Refining an antibody against a racemase family protein

The starting design was an antibody Fv modelled against an aspartate/glutamate racemase family protein from Chelonobacter oris, possibly a single domain of it.

Target sequence: MKTIGVIGGMSPESTALYYSKINRGVNLYLGKNHSADLLLHSVDFETIVELQKNGEWVQAGQLLAQSAVMLEKMGADGLLLAA

Starting design: VH: QVQLVQSGAEVKKPGSSVKVSCKASGGSFSSSYIGWVRQAPGQGLEWVGSVNIYRGTANYARKFQGRVTITADKSSNIAYMELTSLRFEDTAVYYCARLRVIYDIATEQTINLRIGVWGQGTTVTVSS VL: QSALTQPPSASGSPGQSVTISCTGTYNDVGLFNLVSWYQQHAGKVPKLMIFEVSNRPSGVPDRFSGSKSGNTASLTVSGLQAEDEADYYCSSAGSDGSNYVFGGGTKLTVL

Structure prediction before any mutation:
């Protein structure tokens, strides 16, 4: 199983649920005590909320792209958005 | 290290169909997205569509909707592109390529980031 | 209606800089930083040169750079060399993220 990159924090609560679902899914597939090899970039949710409220959609998209580049540089092979 | 190896050149008659294969090696096929791009002689690159190998979900460019079927066999690590009702204008090199995406879990949509690894290309010639 | 418009040709002399433009809509170029650039020598497979507007993959010389202003992305080739003579294509994921589009291509000639 390759390292999974997750872009989350939108919201922190929903990301916690996806974290559990991803790990349960990996464990069901591989058995025993297997879990996901996972890198999470949990953005500050208020930053996203303010950008969306102000209609700054270009900046919001730039933050997601920056998260993707960072996770790839750290070794993530697949990228998920947990929003 | 991912490598993509495509099936050999094809010569087809108008009105027939062609199915090009693309075998992925050196990585997990079930976690990969494969895109298809074609290039007619002397022309530019043209997006055909893609498939999520693990889920089997495909997306097609509007121009090819109804004539193309893109599939994958995750057990063999092979993706396929089938184009039907062939015309002379379908003469082209067909590339498969590894597509890097962000998968949005909630919406089940992808954000296509870029194409990285390309297959060697498969020449399809439509001739009477 | 092509999503991405490129000049059909560009040229420069060895050692000079050349900039190739790629113009689309707000939804195709302006909204997200998801423009890529591909180099294709005659008879060869395309090669990724720039992704996410300005990032270079490993092994691409730093004389290749990318930028974006508004709805126009740009590829700049500095210190132009003979081997840079090729076709260059921009691409974008578009606004819905499930589609992918290419520009029409630019033939770069080194004089």
């Amino acid at each position: 199983m390759k390292t999974i990159g997750v872009i989350g924090g939108m919201s922190p609560e929903s990301t916690a649920l996806y974290y559990s679902k991803i790990n349960r899914g990996v464990n069901l597939y591989l058995g025993k005590n297997h879990s996901a090899d996972l890198l999470l970039h949990s953005v500050d949710f208020e930053t996203i909320v303010e950008l969306q409220k102000n209609g700054e959609w270009v900046q919001a998209g730039q933050l997601l792209a920056q998260s993707a580049v960072m996770l790839e540089k750290m070794g993530a092979d697949g990228l998920l958005l947990a929003a | 290290q991912v490598q993509l190896v495509q099936s050999g050149a094809e010569v087809k008659k108008p009105g027939s169909s062609v199915k090009v294969s693309c075998k992925a090696s050196g990585g997990s096929f079930s976690s990969s997205y494969i895109g298809w791009v074609r290039q007619a002689p002397g022309q530019g690159l043209e997006w055909v569509g893609s498939v999520n190998i693990y889920r089997g979900t495909a997306n097609y460019a509007r121009k090819f909707q109804g004539r193309v079927t893109i599939t994958a066999d995750k057990s063999s690590n092979i993706a396929y592109m089938e184009l039907t009702s062939l015309r002379f204008e379908d003469t082209a090199v067909y590339y498969c390529a590894r597509l890097r995406v962000i998968y949005d879990i909630a919406t089940e949509q992808t954000i296509n980031l870029r194409i990285g690894v390309w297959g060697q290309g498969t020449t399809v010639t439509v001739s009477s | 209606q092509s999503a991405l418009t490129q000049p059909p040709s560009a040229s420069g002399s060895p050692g000079q800089s050349v900039t190739i433009s790629c113009t689309g809509t707000y939804n195709d170029v302006g909204l997200f930083n998801l423009v890529s650039w591909y180099q294709q020598h005659a008879g060869k497979v395309p090669k990724l040169m720039i992704f996410e507007v300005s990032n270079r993959p490993s092994g691409v010389p730093d004389r290749f750079s990318g930028s974006k202003s508004g709805n126009t992305a740009s590829l700049t080739v500095s210190g132009l060399q003979a081997e840079d003579e090729a076709d260059y294509y921009c691409s974008s994921a578009g606004s819905d993220g499930s589609n992918y589009v290419f520009g029409g291509g630019t033939k770069l000639t080194v004089l």

Binder residues are marked VH or VL and numbered sequentially along each chain; unmarked residues belong to the target. All structures and effects on binding were computed, not measured.

CDR-H3 lay along the target strand containing L79 to L81, where VH Y103 and VH I105 made backbone hydrogen bonds. VH R100 and VH R114 formed salt bridges with E72, while CDR-L1 rested against the helical stretch from W57 to Q62. Each candidate was built on, and compared with, the best design so far.

The first candidate carried VL N33Q, at a CDR-L1 residue that leaned on Q62. It was expected to enhance affinity and was kept. The glutamine packed against A65 instead, as did neighboring VL L34, although VL L31 left W57. The extra methylene probably helped it reach further along the helix.

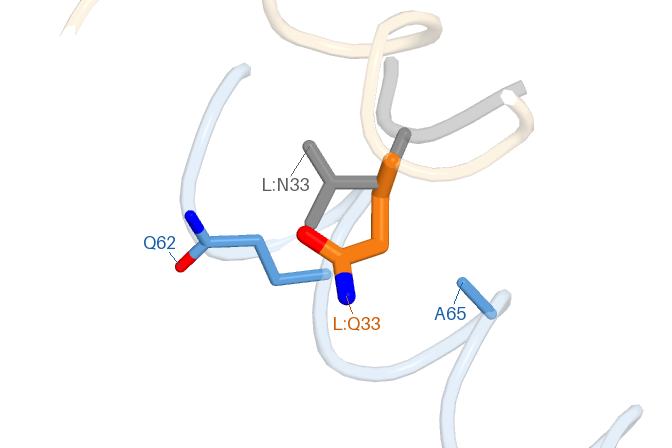
VL N33Q near Q62 and A65, with the old side chain gray, the new one orange and target residues blue. These views use one predicted model apiece and draw its polar contacts as dashes; the text follows the consensus of the predictions, so the two can differ.

Next came VH L113I with VL E52Q. The CDR-H3 leucine had grazed E72 and L79, and the CDR-L2 glutamate lay against V69, near the like-charged E72. This pair came out behind in the prediction and was dropped. The glutamine hydrogen-bonded to the A65 backbone, but VL L34 lost A65 and VH D104 lost L81. Those losses may have outweighed any relief of charge repulsion.

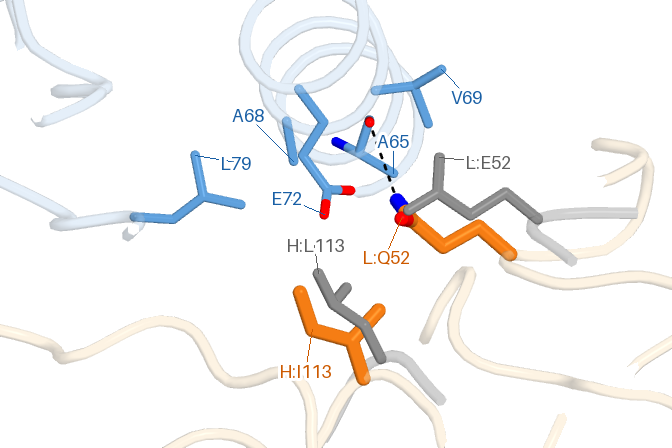
VL E52Q and VH L113I with A65, V69, E72 and L79.

VH V101S and VH D104Q altered CDR-H3 residues that brushed L79 and rested on L81, respectively. The predicted effect was strongly negative, and neither was kept. Both contacts persisted and VH A106 gained a backbone bond to A83, but VH R100 lost its bond to A76 and VL E52 left V69. The loop may have settled less favorably.

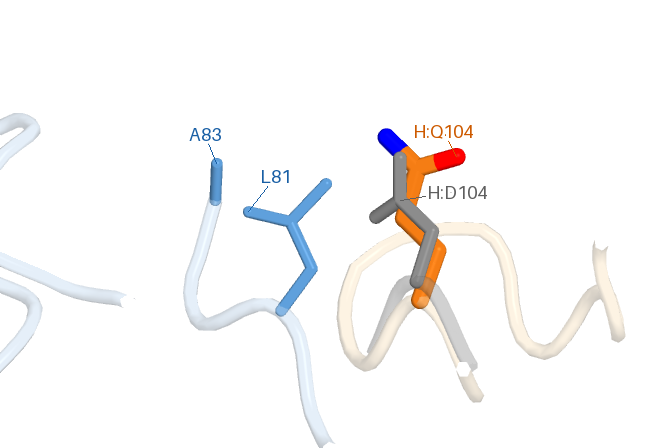
VH D104Q beside L81 and A83.

VH Y33F, at a CDR-H1 site without stable target contact, was paired with VH I105L, where isoleucine nestled against Y18, L80, L81 and A82. The candidate was predicted to bind more tightly and became the best design so far. Leucine preserved those contacts and the backbone bond to L81, while VH I102 gained I7 and A68. The loop seemed better seated on this hydrophobic surface, though neither mutation could be credited alone.

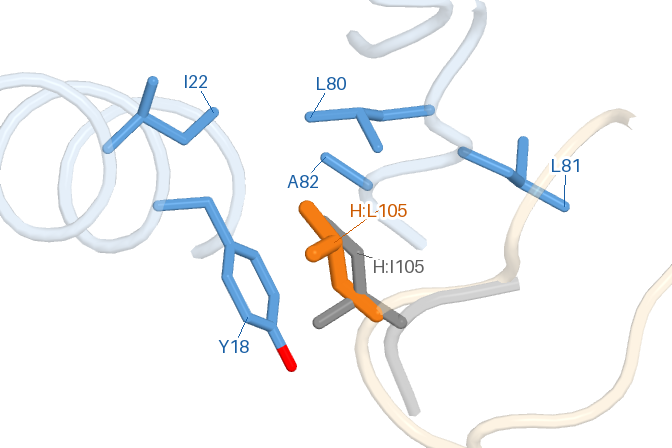
VH I105L among Y18, I22, L80, L81 and A82.

Another candidate combined VH G116Y, at a CDR-H3 position with no lasting contact, and VL L31F, where leucine only skimmed G61. It came out ahead in the prediction, and both mutations were carried forward. The phenylalanine packed on G61, plausibly because glycine leaves room on a helix for a flat ring. The tyrosine made no stable contact, and VH S30 gained a hydrogen bond to D77 as VH R100 lost one. Each mutation's share remained unknown.

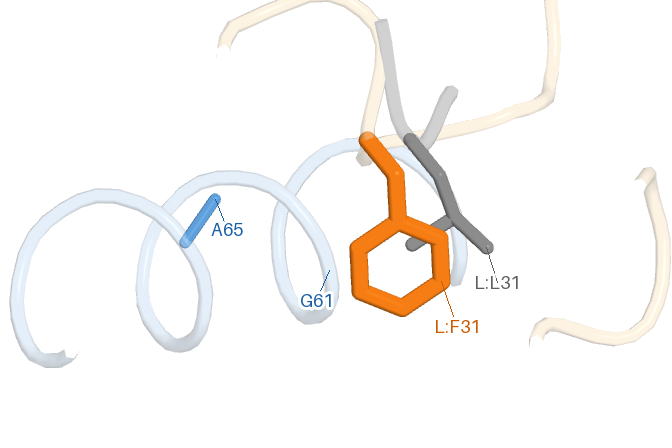
VL L31F near G61 and A65.

VH I102L and VH L105Y changed two hydrophobic residues, the first touching I7, A68, L79 and L81, the second Y18, L80 and A82. Together they were expected to reduce affinity sharply and were discarded. VH L102 traded A68 for L80, while the tyrosine only grazed Y18 and L81 and lacked the backbone bond. Its ring may have been too bulky there.

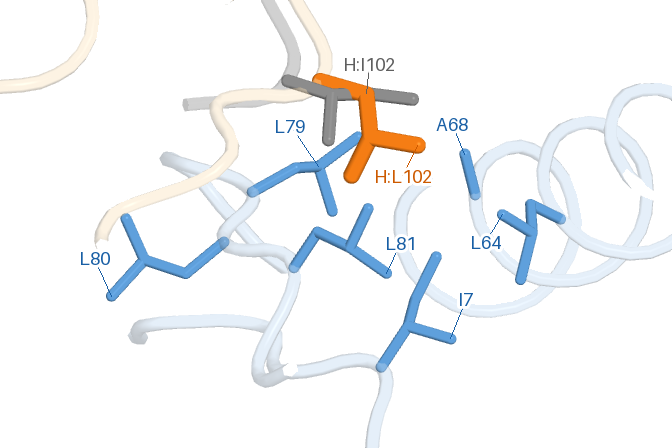
VH I102L among I7, A68, L79, L80 and L81.

VH Y103F removed a hydroxyl from a residue that covered L80 and paired with the L79 and L81 backbone, while VL F31Y added one to the ring on G61. Predicted binding was essentially unchanged, so neither was adopted. VH F103 retained every contact, suggesting the hydroxyl was dispensable. VL Y31 loosened from G61, and VL Y26 picked up V58.

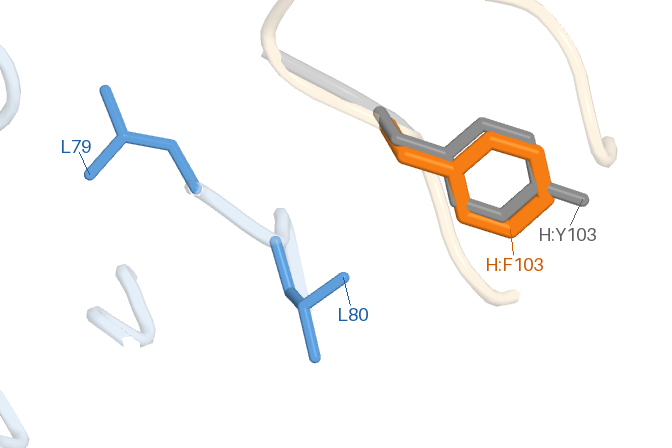
VH Y103F beside L79 and L80.

VL Q33T replaced the glutamine lying on A65. This candidate fell far behind in the prediction and was set aside. Threonine found no stable partner, and the antibody shifted, pulling VH I102 from I7 and A68. As with the original asparagine, a shorter side chain apparently could not reach A65.

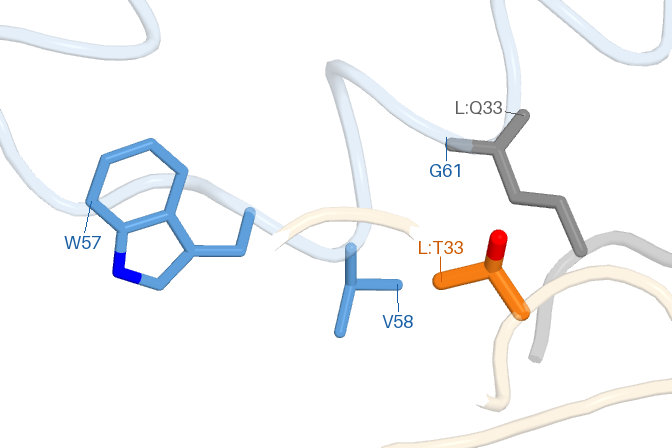
VL Q33T with W57, V58 and G61, the old binder overlaid on the new pose.

VH L105G was tried with VH R114Y, affecting the leucine against Y18, L80 and A82 and the arginine bridging to E72. Much weaker binding was predicted, and the pair was rejected. The model could not place the antibody reliably. Losing a hydrophobic anchor, a salt bridge or both could explain this.

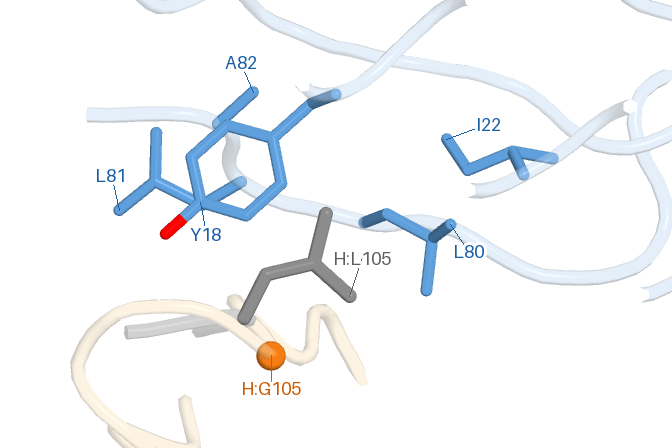
VH L105G, overlaid on the earlier pose, with Y18, I22, L80, L81 and A82.

VH D104A trimmed the aspartate resting on L81. The predicted effect was neutral, and aspartate stayed. Alanine still touched L81, so that contact probably did not need the carboxylate.

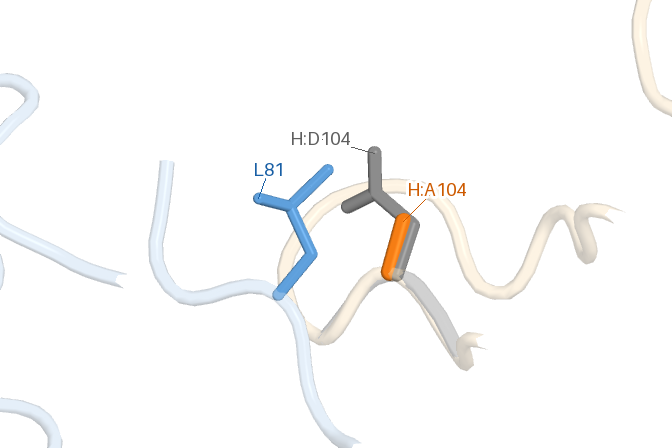
VH D104A next to L81.

VH R100E reversed the charge of an arginine by then bridging to D77, and VH Y103M replaced the ring over L80. This combination was expected to reduce affinity greatly and was dropped. No dependable pose emerged. Glutamate would likely repel the acidic D77, though losing the ring may also have mattered.

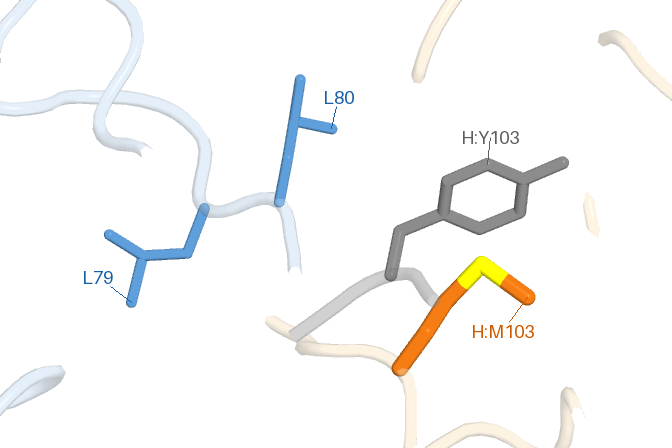
VH Y103M, overlaid on the earlier pose, with L79 and L80.

VL G30N added a side chain to a CDR-L1 glycine whose backbone bonded to that of Q62. The candidate came out level in the prediction and was not retained. Asparagine made no consistent contact, suggesting that the bond contributed little.

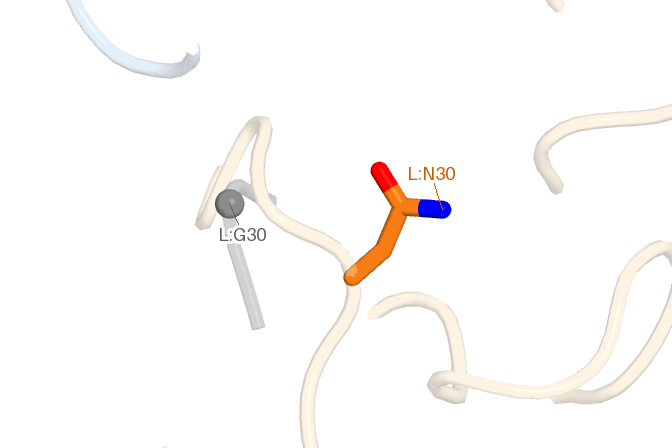
VL G30N, the old binder overlaid on the new pose, with no target residue close enough to draw.

VH L113F enlarged the leucine that lightly touched E72 and L79. The predicted effect was strongly negative, so leucine remained. The pose became uncertain, leaving no contacts to explain the result, though the ring may have crowded the loop.

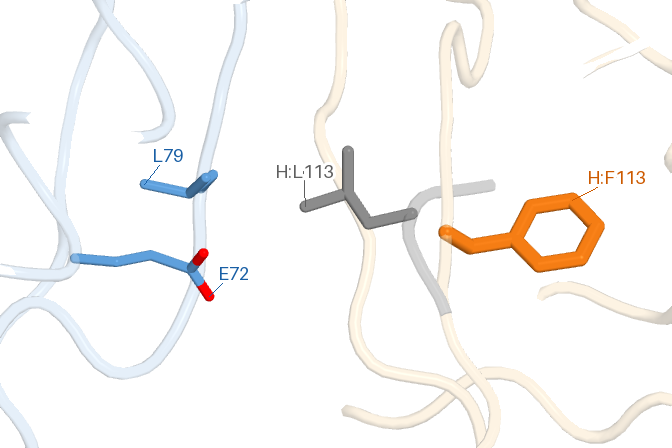
VH L113F, overlaid on the earlier pose, with E72 and L79.

VH R100P substituted proline for the arginine paired with D77. It was predicted to bind far more weakly and was discarded. Proline merely brushed E72, the antibody moved, and VH S30 lost D77 while VH I102 lost I7 and A68. Both replacements tried here removed a positive charge, which pointed to the salt bridge, although proline also constrains the backbone.

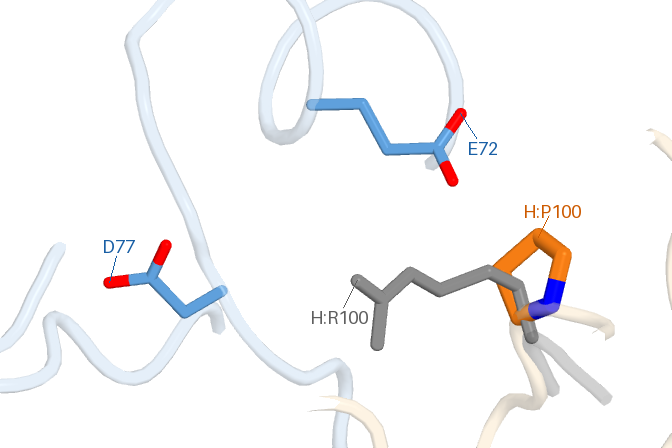
VH R100P near E72 and D77.

VL V29E changed a valine that skimmed V58, and VL F31L returned the residue on G61 to leucine. The pair came out far behind in the prediction and was not kept. In a shifted pose, glutamate grazed W57, leucine met L64, and VH I102 again left I7 and A68. Either the added charge or the missing ring could have unsettled CDR-L1.

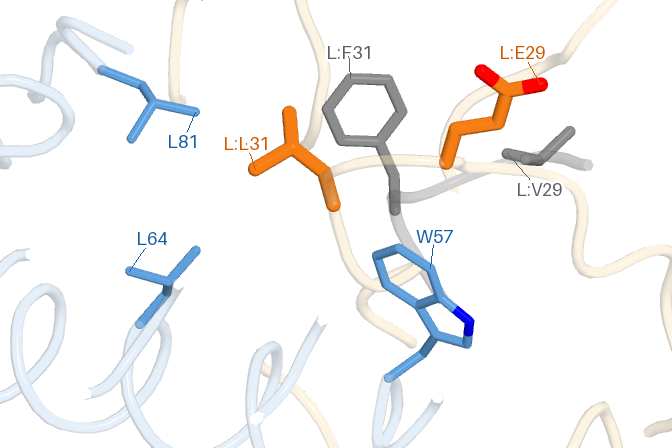
VL F31L and VL V29E with W57, L64 and L81, the old binder overlaid on the new pose.

VH I102L was then tested alone, at the isoleucine touching I7, A68, L79 and L81. It was expected to reduce affinity, and isoleucine stayed. Leucine again exchanged A68 for L80, suggesting that isoleucine's branching fitted better. The drop was smaller than when VH L105Y accompanied it, implying that the tyrosine had added its own penalty.

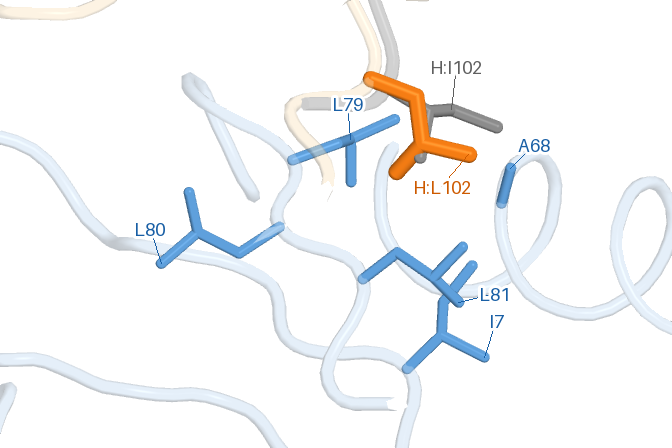
VH I102L with I7, A68, L79, L80 and L81.

VH A106V enlarged an alanine just reaching Y18 and A83, while VL E52R reversed the charge on V69 beside E72. Predicted affinity held about steady, and neither was adopted. Valine packed against Y18, and arginine formed a salt bridge with E72. These contacts did not explain the lack of improvement.

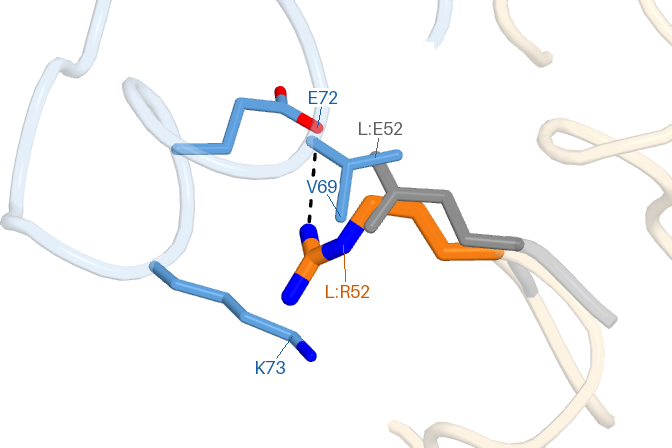
VL E52R with V69, E72 and K73.

The best design overall carried VH Y33F, VH I105L, VH G116Y, VL L31F and VL N33Q. It had a confidently modelled interface and was predicted to bind much more tightly than the start.

Final design: VH: QVQLVQSGAEVKKPGSSVKVSCKASGGSFSSSFIGWVRQAPGQGLEWVGSVNIYRGTANYARKFQGRVTITADKSSNIAYMELTSLRFEDTAVYYCARLRVIYDLATEQTINLRIYVWGQGTTVTVSS VL: QSALTQPPSASGSPGQSVTISCTGTYNDVGFFQLVSWYQQHAGKVPKLMIFEVSNRPSGVPDRFSGSKSGNTASLTVSGLQAEDEADYYCSSAGSDGSNYVFGGGTKLTVL

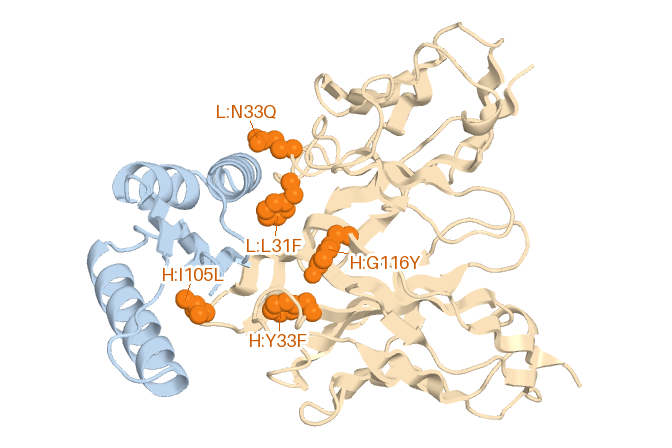
The final complex, target pale blue and binder pale orange, with side chains that differ from the start as orange spheres.

Against this target, the predictions favored a CDR-H3 that paired with the backbone of L79 and L81 and covered the surrounding hydrophobic surface. That meant isoleucine at VH 102, reaching I7 and A68, a ring at VH 103 over L80, and a medium aliphatic side chain such as leucine at VH 105. Arginines at VH 100 and VH 114 complemented D77 and E72. On the helix, the predictions favored glutamine at VL 33 reaching A65 and, less certainly, phenylalanine at VL 31 over G61.

They argued against shortening VL 33, removing either arginine, or placing large rings at VH 105 or VH 113, and also against glycine at VH 105, although several of these changes were tested only in pairs. Alanine at VH 104 and asparagine at VL 30 were tolerated, and neither candidate that removed the like charge at VL 52 brought a predicted gain.